Designing a minibinder against thiazole tautomerase TenI

The target is thiazole tautomerase TenI from Salipaludibacillus.

Target sequence: MNNEIHVISNGKMPLTKFVEKATLIDSYVDYFHLREKATSAKDLSHCIDHMLQAGIQLDKIIVNDRVDVALTKQVKRVQLNYQSIDTAEVKRTFPTLHVGKSVHSLREAMKEEENGADSIMFGHIFASPSKRALLPRGLTSLQEITKEMTIPVIAIGGIRPDNVKKVFSMGAKGVAVMSGIWESDDPLSAVKDFSRRVPHASTH

Starting binder sequence: NELLDIIEDAYSFLYEVMEDLEAELEFRKRGGGGDDNEDAIEILIEEIEILEALVVFMEALEDFLEEMEEEFEEEEEEEEQ

In silico complex, binder last:
């Protein structure tokens, strides 16, 4: 089974620029998450069209929150947050839609699996960019969650090439990165650094 | 239990706000802001630090409430024996 690299849009660049960068790094990324809180359904739909026209496969696209856009564009994967329609309601209504859920504790993760989530995104793993040494839940919580879950766990928060191997050693199926890729002067080099350090099924 | 659910919703809110602030912070660090960019960076760092402190508090509260539930369950089991 291949371990996954997820890249999440940050809502801070024009969508045309986002597609340009996504196309550049596409061969190193397993999933692109469209997390665009201020973007209209129309503009998000156009962004998906542009990604497809640029050659990014539809199966690699995950839409954050906007189940309506995902369904309309035939995107098969959504990522839900605490403000989204409940996991159980989405799965009951659209049972073939892959539903990921963002969580921040073991209790939440267990509840969401019980509600039918197909994957969990758990964070934050490492310290924020502030210089304070406050770690929300860290690697210990990640290990605990992956031991309890039967569905894939995607880790997020403070993940860099020099710590990504540890994340997978805790049982994560994938990692998600945002600013480390999009804010890099060289996104291609940045994603290659991650890719070189992610354990691959062929490397066992 | 409803109190733990409320705490977890508060977590999720705090993390969503922190993610947005962190994205804005990284954008401004690359020179993406206008005038007063250095002041905005300093304010964002302070805001993120405040939110991190709130998360630590909410985690401690959740741990405390879970411990209380475990103690209550243990007392019931002892009474049944």
């Amino acid at each position: 089974m291949n371990n996954e690299i997820h890249v999440i849009s940050n809502g801070k660049m024009p969508l045309t620029k986002f597609v340009e960068k996504a196309t550049l790094i596409d061969s190193y990324v397993d999933y692109f998450h469209l997390r665009e809180k201020a973007t209209s359904a129309k503009d998000l739909s156009h962004c998906i069209d542009h990604m497809l026209q640029a050659g990014i496969q539809l199966d690699k696209i995950i839409v954050n929150d906007r189940v309506d856009v995902a369904l309309t564009k035939q995107v098969k994967r959504v990522q839900l947050n605490y403000q989204s329609i409940d996991t159980a309601e989405v799965k009951r209504t659209f049972p073939t839609l892959h539903v990921g859920k963002s969580v921040h504790s073991l209790r939440e993760a267990m509840k969401e699996e019980e509600n039918g989530a197909d994957s969990i995104m758990f964070g934050h793993i490492f310290a924020s960019p502030s210089k304070r040494a406050l770690l929300p839940r860290g690697l210990t919580s990640l290990q605990e969650i992956t031991k309890e879950m039967t569905i894939p766990v995607i880790a997020i928060g403070g993940i860099r090439p020099d710590n990504v191997k540890k994340v997978f050693s805790m049982g994560a199926k994938g990692v998600a990165v945002m600013s480390g890729i999009w804010e890099s002067d060289d996104p291609l080099s940045a994603v290659k650094d991650f890719s070189r350090r992610v354990p691959h099924a062929s490397t066992h | 239990n409803e109190l733990l659910d409320i705490i977890e919703d508060a977590y999720s809110f705090l993390y969503e706000v922190m993610e947005d602030l962190e994205a804005e912070l990284e954008f401004r660090k690359r020179g993406g802001g206008g005038d007063d960019n250095e002041d905005a960076i300093e304010i964002l760092i302070e805001e993120i630090e405040i939110l991190e402190a709130l998360v630590v508090f909410m985690e401690a509260l959740e741990d405390f409430l879970e411990e209380m539930e475990e103690e209550f369950e243990e007392e019931e089991e002892e009474e049944e024996q």

However plausible they look, the structures and binding effects described here are computed, and none has been measured.

The first step is D20G. Asp20, on the binder's first helix, forms salt bridges with the target's Arg35 and Lys37. The mutant scores below the parent sequence and is dropped. Its position on the target cannot be modelled reliably, but glycine has no charge to offer these basic loop residues, which probably explains the decline.

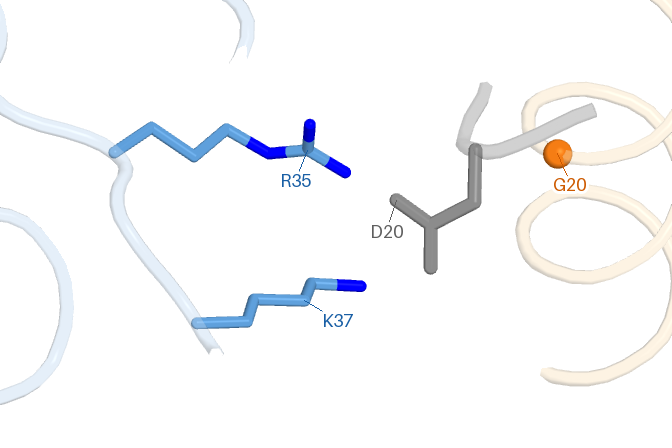
D20G beside the target's Arg35 and Lys37, with the old side chain in gray, the new one in orange and target residues in blue. These views use one predicted model apiece and draw its polar contacts as dashes; the discussion ignores those that don't recur across predictions.

Next comes D5Y+E22D. On the first helix, Asp5 pairs with the target's Arg107 and Lys111, while Glu22 grazes its His124 and Ser128. This variant also scores below the parent sequence, which is retained. The binding geometry is uncertain. Losing the charge at position 5 is a plausible cause, although the two mutations cannot be judged separately.

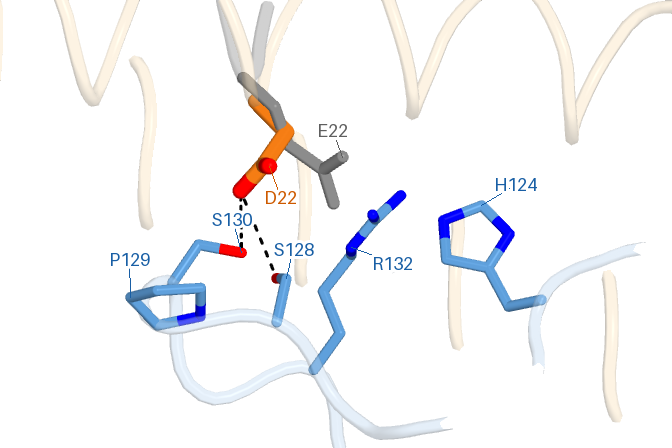
E22D near the target's His124, Ser128, Pro129, Ser130 and Arg132.

In E16D+F27M, both mutations again fall on the first helix. Glu16 forms salt bridges with the target's Arg35 and Lys37 and rests against its Tyr82, and Phe27 brushes its Glu183. The pair scores about level with the parent sequence and is not adopted. Aspartate preserves the charge on a shorter side chain, but without a dependable model of the complex it is unclear whether the salt bridges survive.

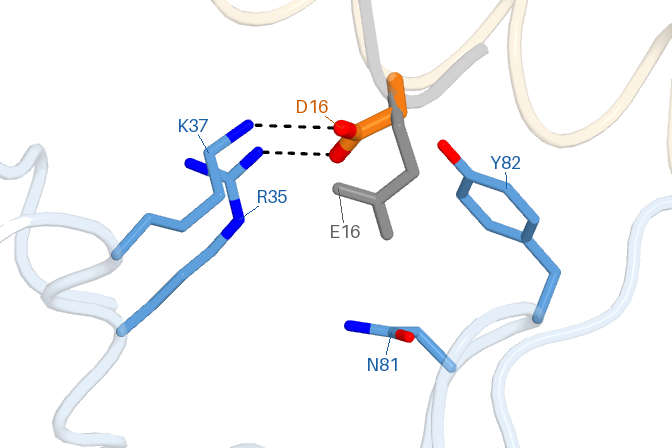
E16D with the target's Arg35, Lys37, Asn81 and Tyr82.

S12G alters a first-helix serine that lies against the target's Tyr82 and hydrogen-bonds to its His104 and Glu108. The mutant scores above the parent sequence and replaces it. Gly12 only skims Tyr82 and His104, and hydrogen bonds from the binder's Asn1 and Glu8 also disappear, but the binder's Tyr15 now reaches the target's Gly123. Removing the side chain may let the helix settle more closely, which could be worth more than the lost bonds.

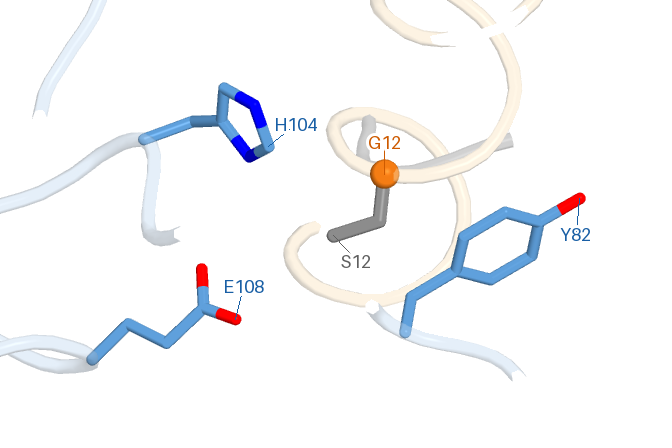
S12G facing the target's Tyr82, His104 and Glu108.

The following step combines A23Y+I45S. Ala23, on the first helix, lightly contacts the target's Asn10, Lys12 and Ser179, and Ile45, on the second, just reaches its Ser130. The result scores below the parent sequence and is discarded. Tyr23 lies against the target's Lys12 and Glu183, while Ser45 finds no lasting partner. Meanwhile, the binder's Glu16 and Asp20 lose their salt bridges to the target's Arg35, and its Tyr15 leaves Gly123. The bulky ring may displace the helix, though I45S could also contribute.

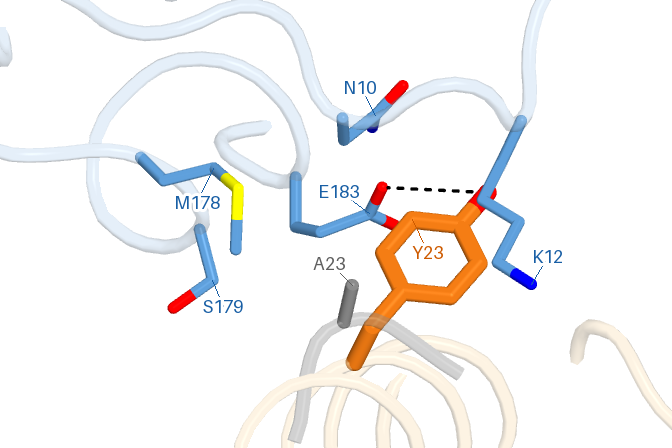
A23Y among the target's Asn10, Lys12, Met178, Ser179 and Glu183.

R30H changes the far end of the first helix, where Arg30 leans on the target's Glu183 and hydrogen-bonds to its backbone. Histidine scores above arginine, so this variant becomes the parent sequence. His30 keeps both interactions, and the binder's Glu52 gains contact with the target's Ser128. Evidently a long, positively charged side chain is not required here, but the contacts do not clearly explain the improvement.

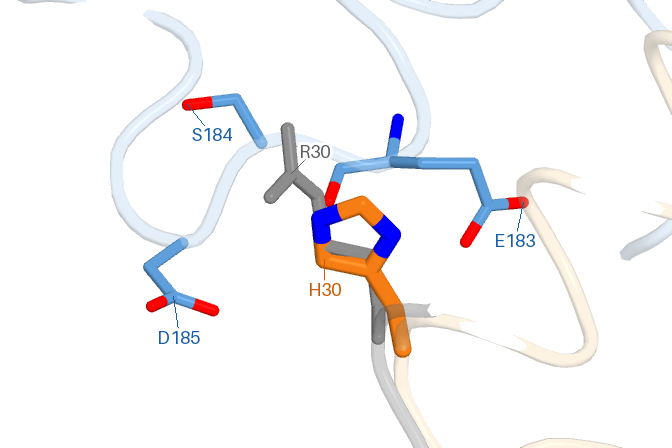
R30H alongside the target's Glu183, Ser184 and Asp185.

D5G returns to the aspartate that pairs with Arg107 and Lys111 on a target helix. It scores below the parent sequence, and Asp5 stays. Gly5 makes no persistent contact. Farther away, the binder's Glu49 loses a salt bridge with the target's Arg132, and its Glu52 no longer rests on Ser128. Both replacements tried at position 5 remove the negative charge, suggesting that it is useful beside this basic patch.

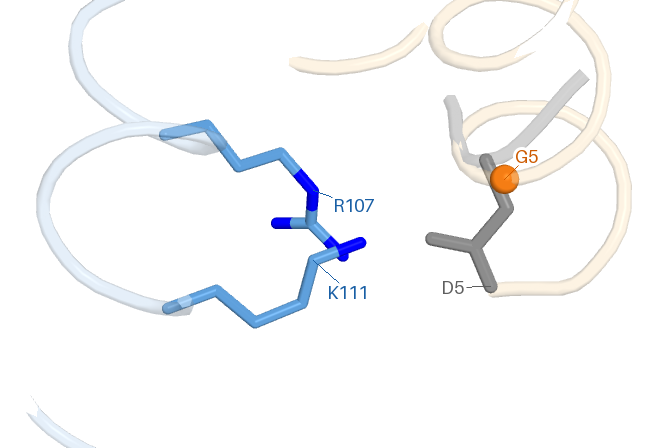
D5G opposite the target's Arg107 and Lys111.

Y15T exchanges an aromatic ring for a small, branched side chain. Tyr15, midway along the first helix, lies across the target's His104, Gly123 and His124. The mutant scores far below the parent sequence and is rejected. Of those partners, Thr15 reaches only His104. New contacts from the binder's Glu19 and Glu62 do not compensate, and its Glu49 loses the bridge to the target's Arg132. Threonine is probably too short to cover the surface that tyrosine spans.

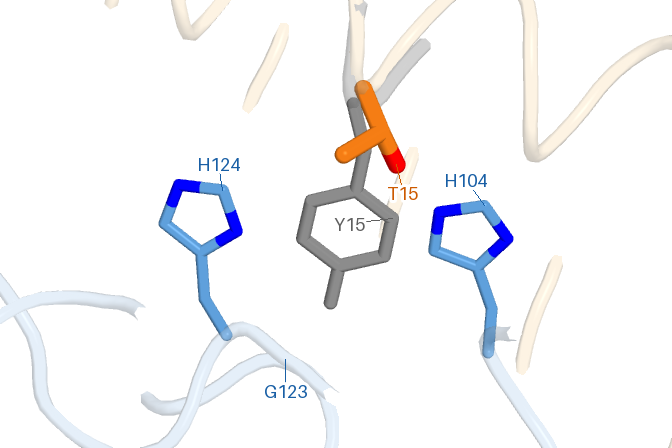
Y15T against the target's His104, Gly123 and His124.

Y15F+D20G removes the hydroxyl from that same tyrosine, along with the carboxylate that pairs with the target's Arg35 and Lys37. Together the mutations score far below the parent sequence, and neither is kept. Phe15 still contacts the target's His104 and His124 but misses Gly123. Gly20 only grazes the target's Lys12, against which the binder's Glu24 and Phe27 no longer pack. Since D20G was already unfavorable alone, this step cannot establish how much the hydroxyl matters.

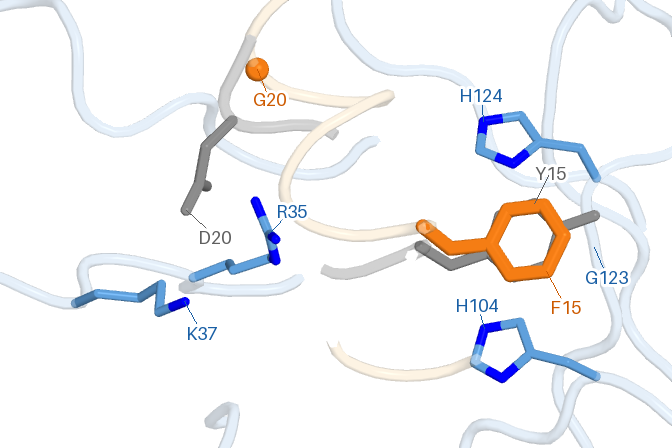
Y15F+D20G with the target's Arg35, Lys37, His104, Gly123 and His124.

E26R reverses the charge of a first-helix residue that sits against the target's Ser179 and Glu183. Arginine scores far below glutamate, leaving the parent sequence unchanged. Arg26 touches the same partners but forms no salt bridge with Glu183. Despite some added packing from the binder's Glu16 and Asp20, its His30 and Glu52 lose their hydrogen bonds to the target backbone, and its Glu49 parts from the target's Arg132. The longer side chain may disturb the fit nearby. An opposite charge within reach does not guarantee a useful pair.

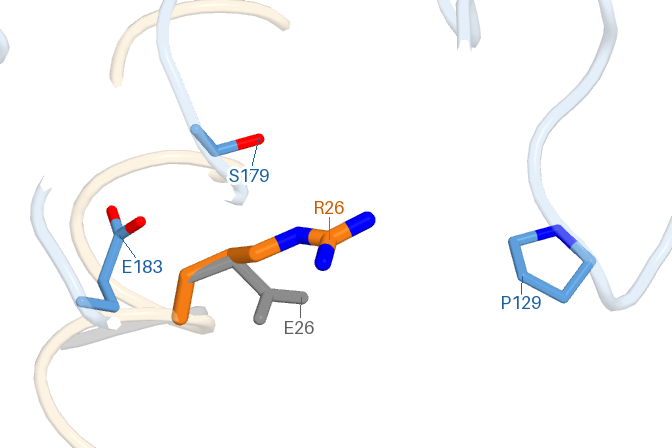
E26R near the target's Pro129, Ser179 and Glu183.

On the second helix, E59L replaces a glutamate that engages the target's Arg137 through packing, a salt bridge and a backbone hydrogen bond. The mutant scores roughly even with the parent sequence and is not carried forward. Leu59 merely brushes the target's His104. The binder's Tyr11 gains contacts with the target's Ser105 and Glu108, while its Tyr15 and Glu26 give up some packing. The new contacts may offset the losses, and the salt bridge at position 59 appears dispensable.

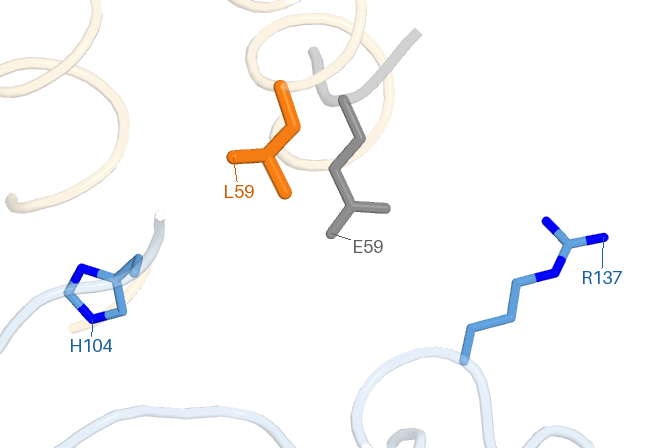
E59L with the target's His104 and Arg137.

G12L+D20E enlarges two residues: Gly12, which skims the target's Tyr82 and His104, and Asp20, which pairs with its Arg35 and Lys37. This combination scores far below the parent sequence and is set aside. No trustworthy placement of the binder emerges. Crowding by leucine would fit the earlier preference for glycine over serine, but the extra length of Glu20 could also be responsible.

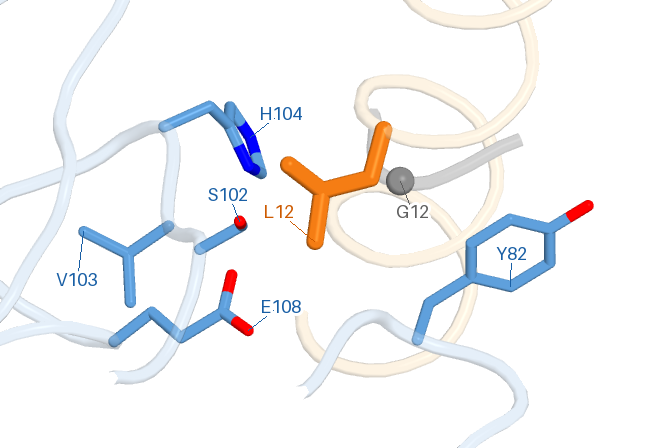
G12L amid the target's Tyr82, Ser102, Val103, His104 and Glu108.

E22Q+E66Q turns two acids into neutral amides. Glu22 lightly touches the target's His124, Ser128, Pro129 and Ser179, and Glu66, on the second helix, grazes its Arg107. The variant scores about the same as the parent sequence, which stands. Both glutamines remain in light contact. The binder's Glu19 gains a hydrogen bond to the target's His124, and its Glu26 slips off Glu183. Neither original acid formed a salt bridge in the parent sequence, which may be why neutralizing them matters little.

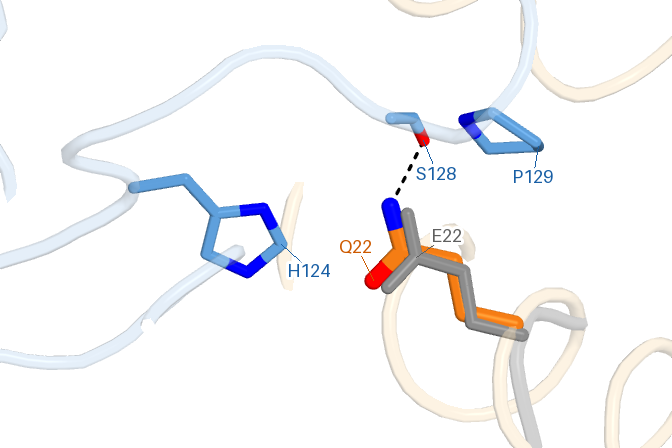
E22Q beside the target's His124, Ser128 and Pro129.

E16I puts a hydrophobic side chain in place of the glutamate that pairs with the target's Arg35 and Lys37 and rests on its Tyr82. It scores far below the parent sequence, so Glu16 remains. Ile16 contacts the target's Asn81 and Tyr82 but cannot form salt bridges, and the binder's Glu49 and Glu52 lose contacts as well. The earlier variant carrying Asp16 held level, so charge seems more important here than exact length, although that variant had a second mutation and an uncertain geometry.

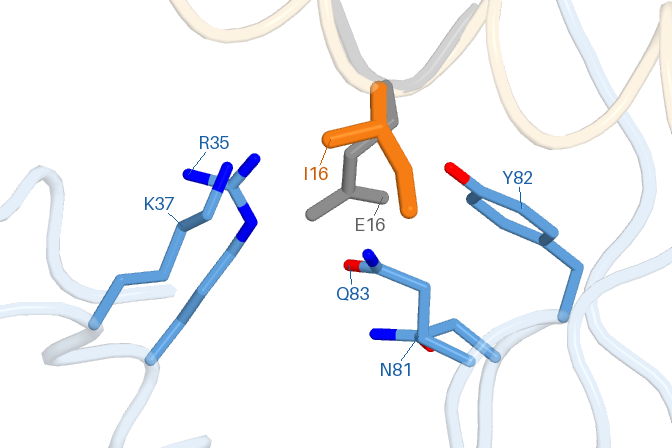
E16I with the target's Arg35, Lys37, Asn81, Tyr82 and Gln83.

E8F+E19M makes two first-helix acids hydrophobic. Glu8 lies against the target's Arg107 and Glu108 and forms salt bridges with its Arg107 and Lys111, while Glu19 pairs with its Arg35. The double mutant scores above the parent sequence and takes its place. Phe8 lies across Arg107, Glu108 and Lys111, and Met19 contacts Arg35 and Ile156, a target strand residue. The binder's Glu69 now pairs with Arg107 as its Asp5 lets go, and its Glu62 hydrogen-bonds to the target's Ser105, though Glu49 and Glu52 lose some contact. Long charged side chains have nonpolar stems that a ring or a methionine can cover, and Phe8 also removes an acid from beside Glu108. These effects may explain the gain, but neither mutation can be credited alone.

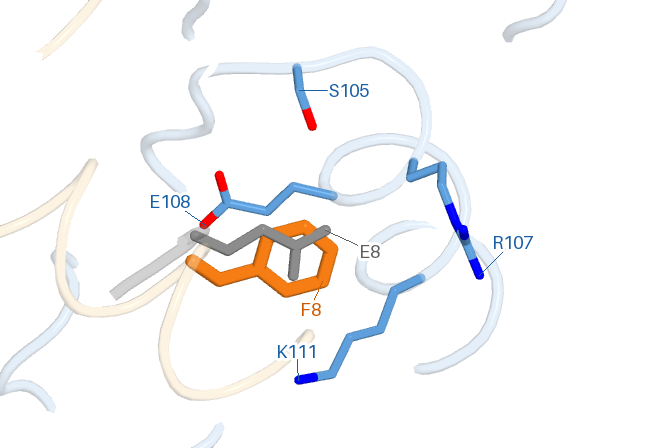
E8F facing the target's Ser105, Arg107, Glu108 and Lys111.

The best design overall carries E8F+S12G+E19M+R30H. It scores far above the starting binder, and its interface is predicted with confidence.

Final binder sequence: NELLDIIFDAYGFLYEVMMDLEAELEFRKHGGGGDDNEDAIEILIEEIEILEALVVFMEALEDFLEEMEEEFEEEEEEEEQ

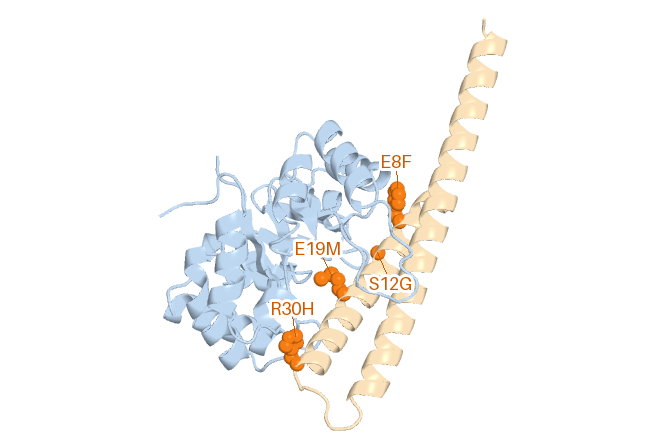
The final complex, with the target in pale blue, the binder in pale orange and side chains that differ from the start as orange spheres.

For this target, the predictions favor a binder whose first helix carries most of the interface. They favor acids at binder positions 16 and 20, facing the target's Arg35 and Lys37, and at position 5, near its Lys111. Between these anchors, they favor glycine at 12 and tyrosine at 15, spanning the target's His104, Gly123 and His124. Phenylalanine at 8 and methionine at 19 are favored as a pair, as are the existing glutamate at 26 and the new histidine at 30 beside the target's Glu183. Acids on the second helix add contacts with the target's Arg107 and Arg137, though positions 59 and 66 appear tolerant. The predictions argue against removing the charge at 5, 16 or 20, replacing the ring at 15 with a small side chain, or placing arginine at 26. Less certainly, since those mutations were tried only alongside others, they discourage bulk at 12 and 23.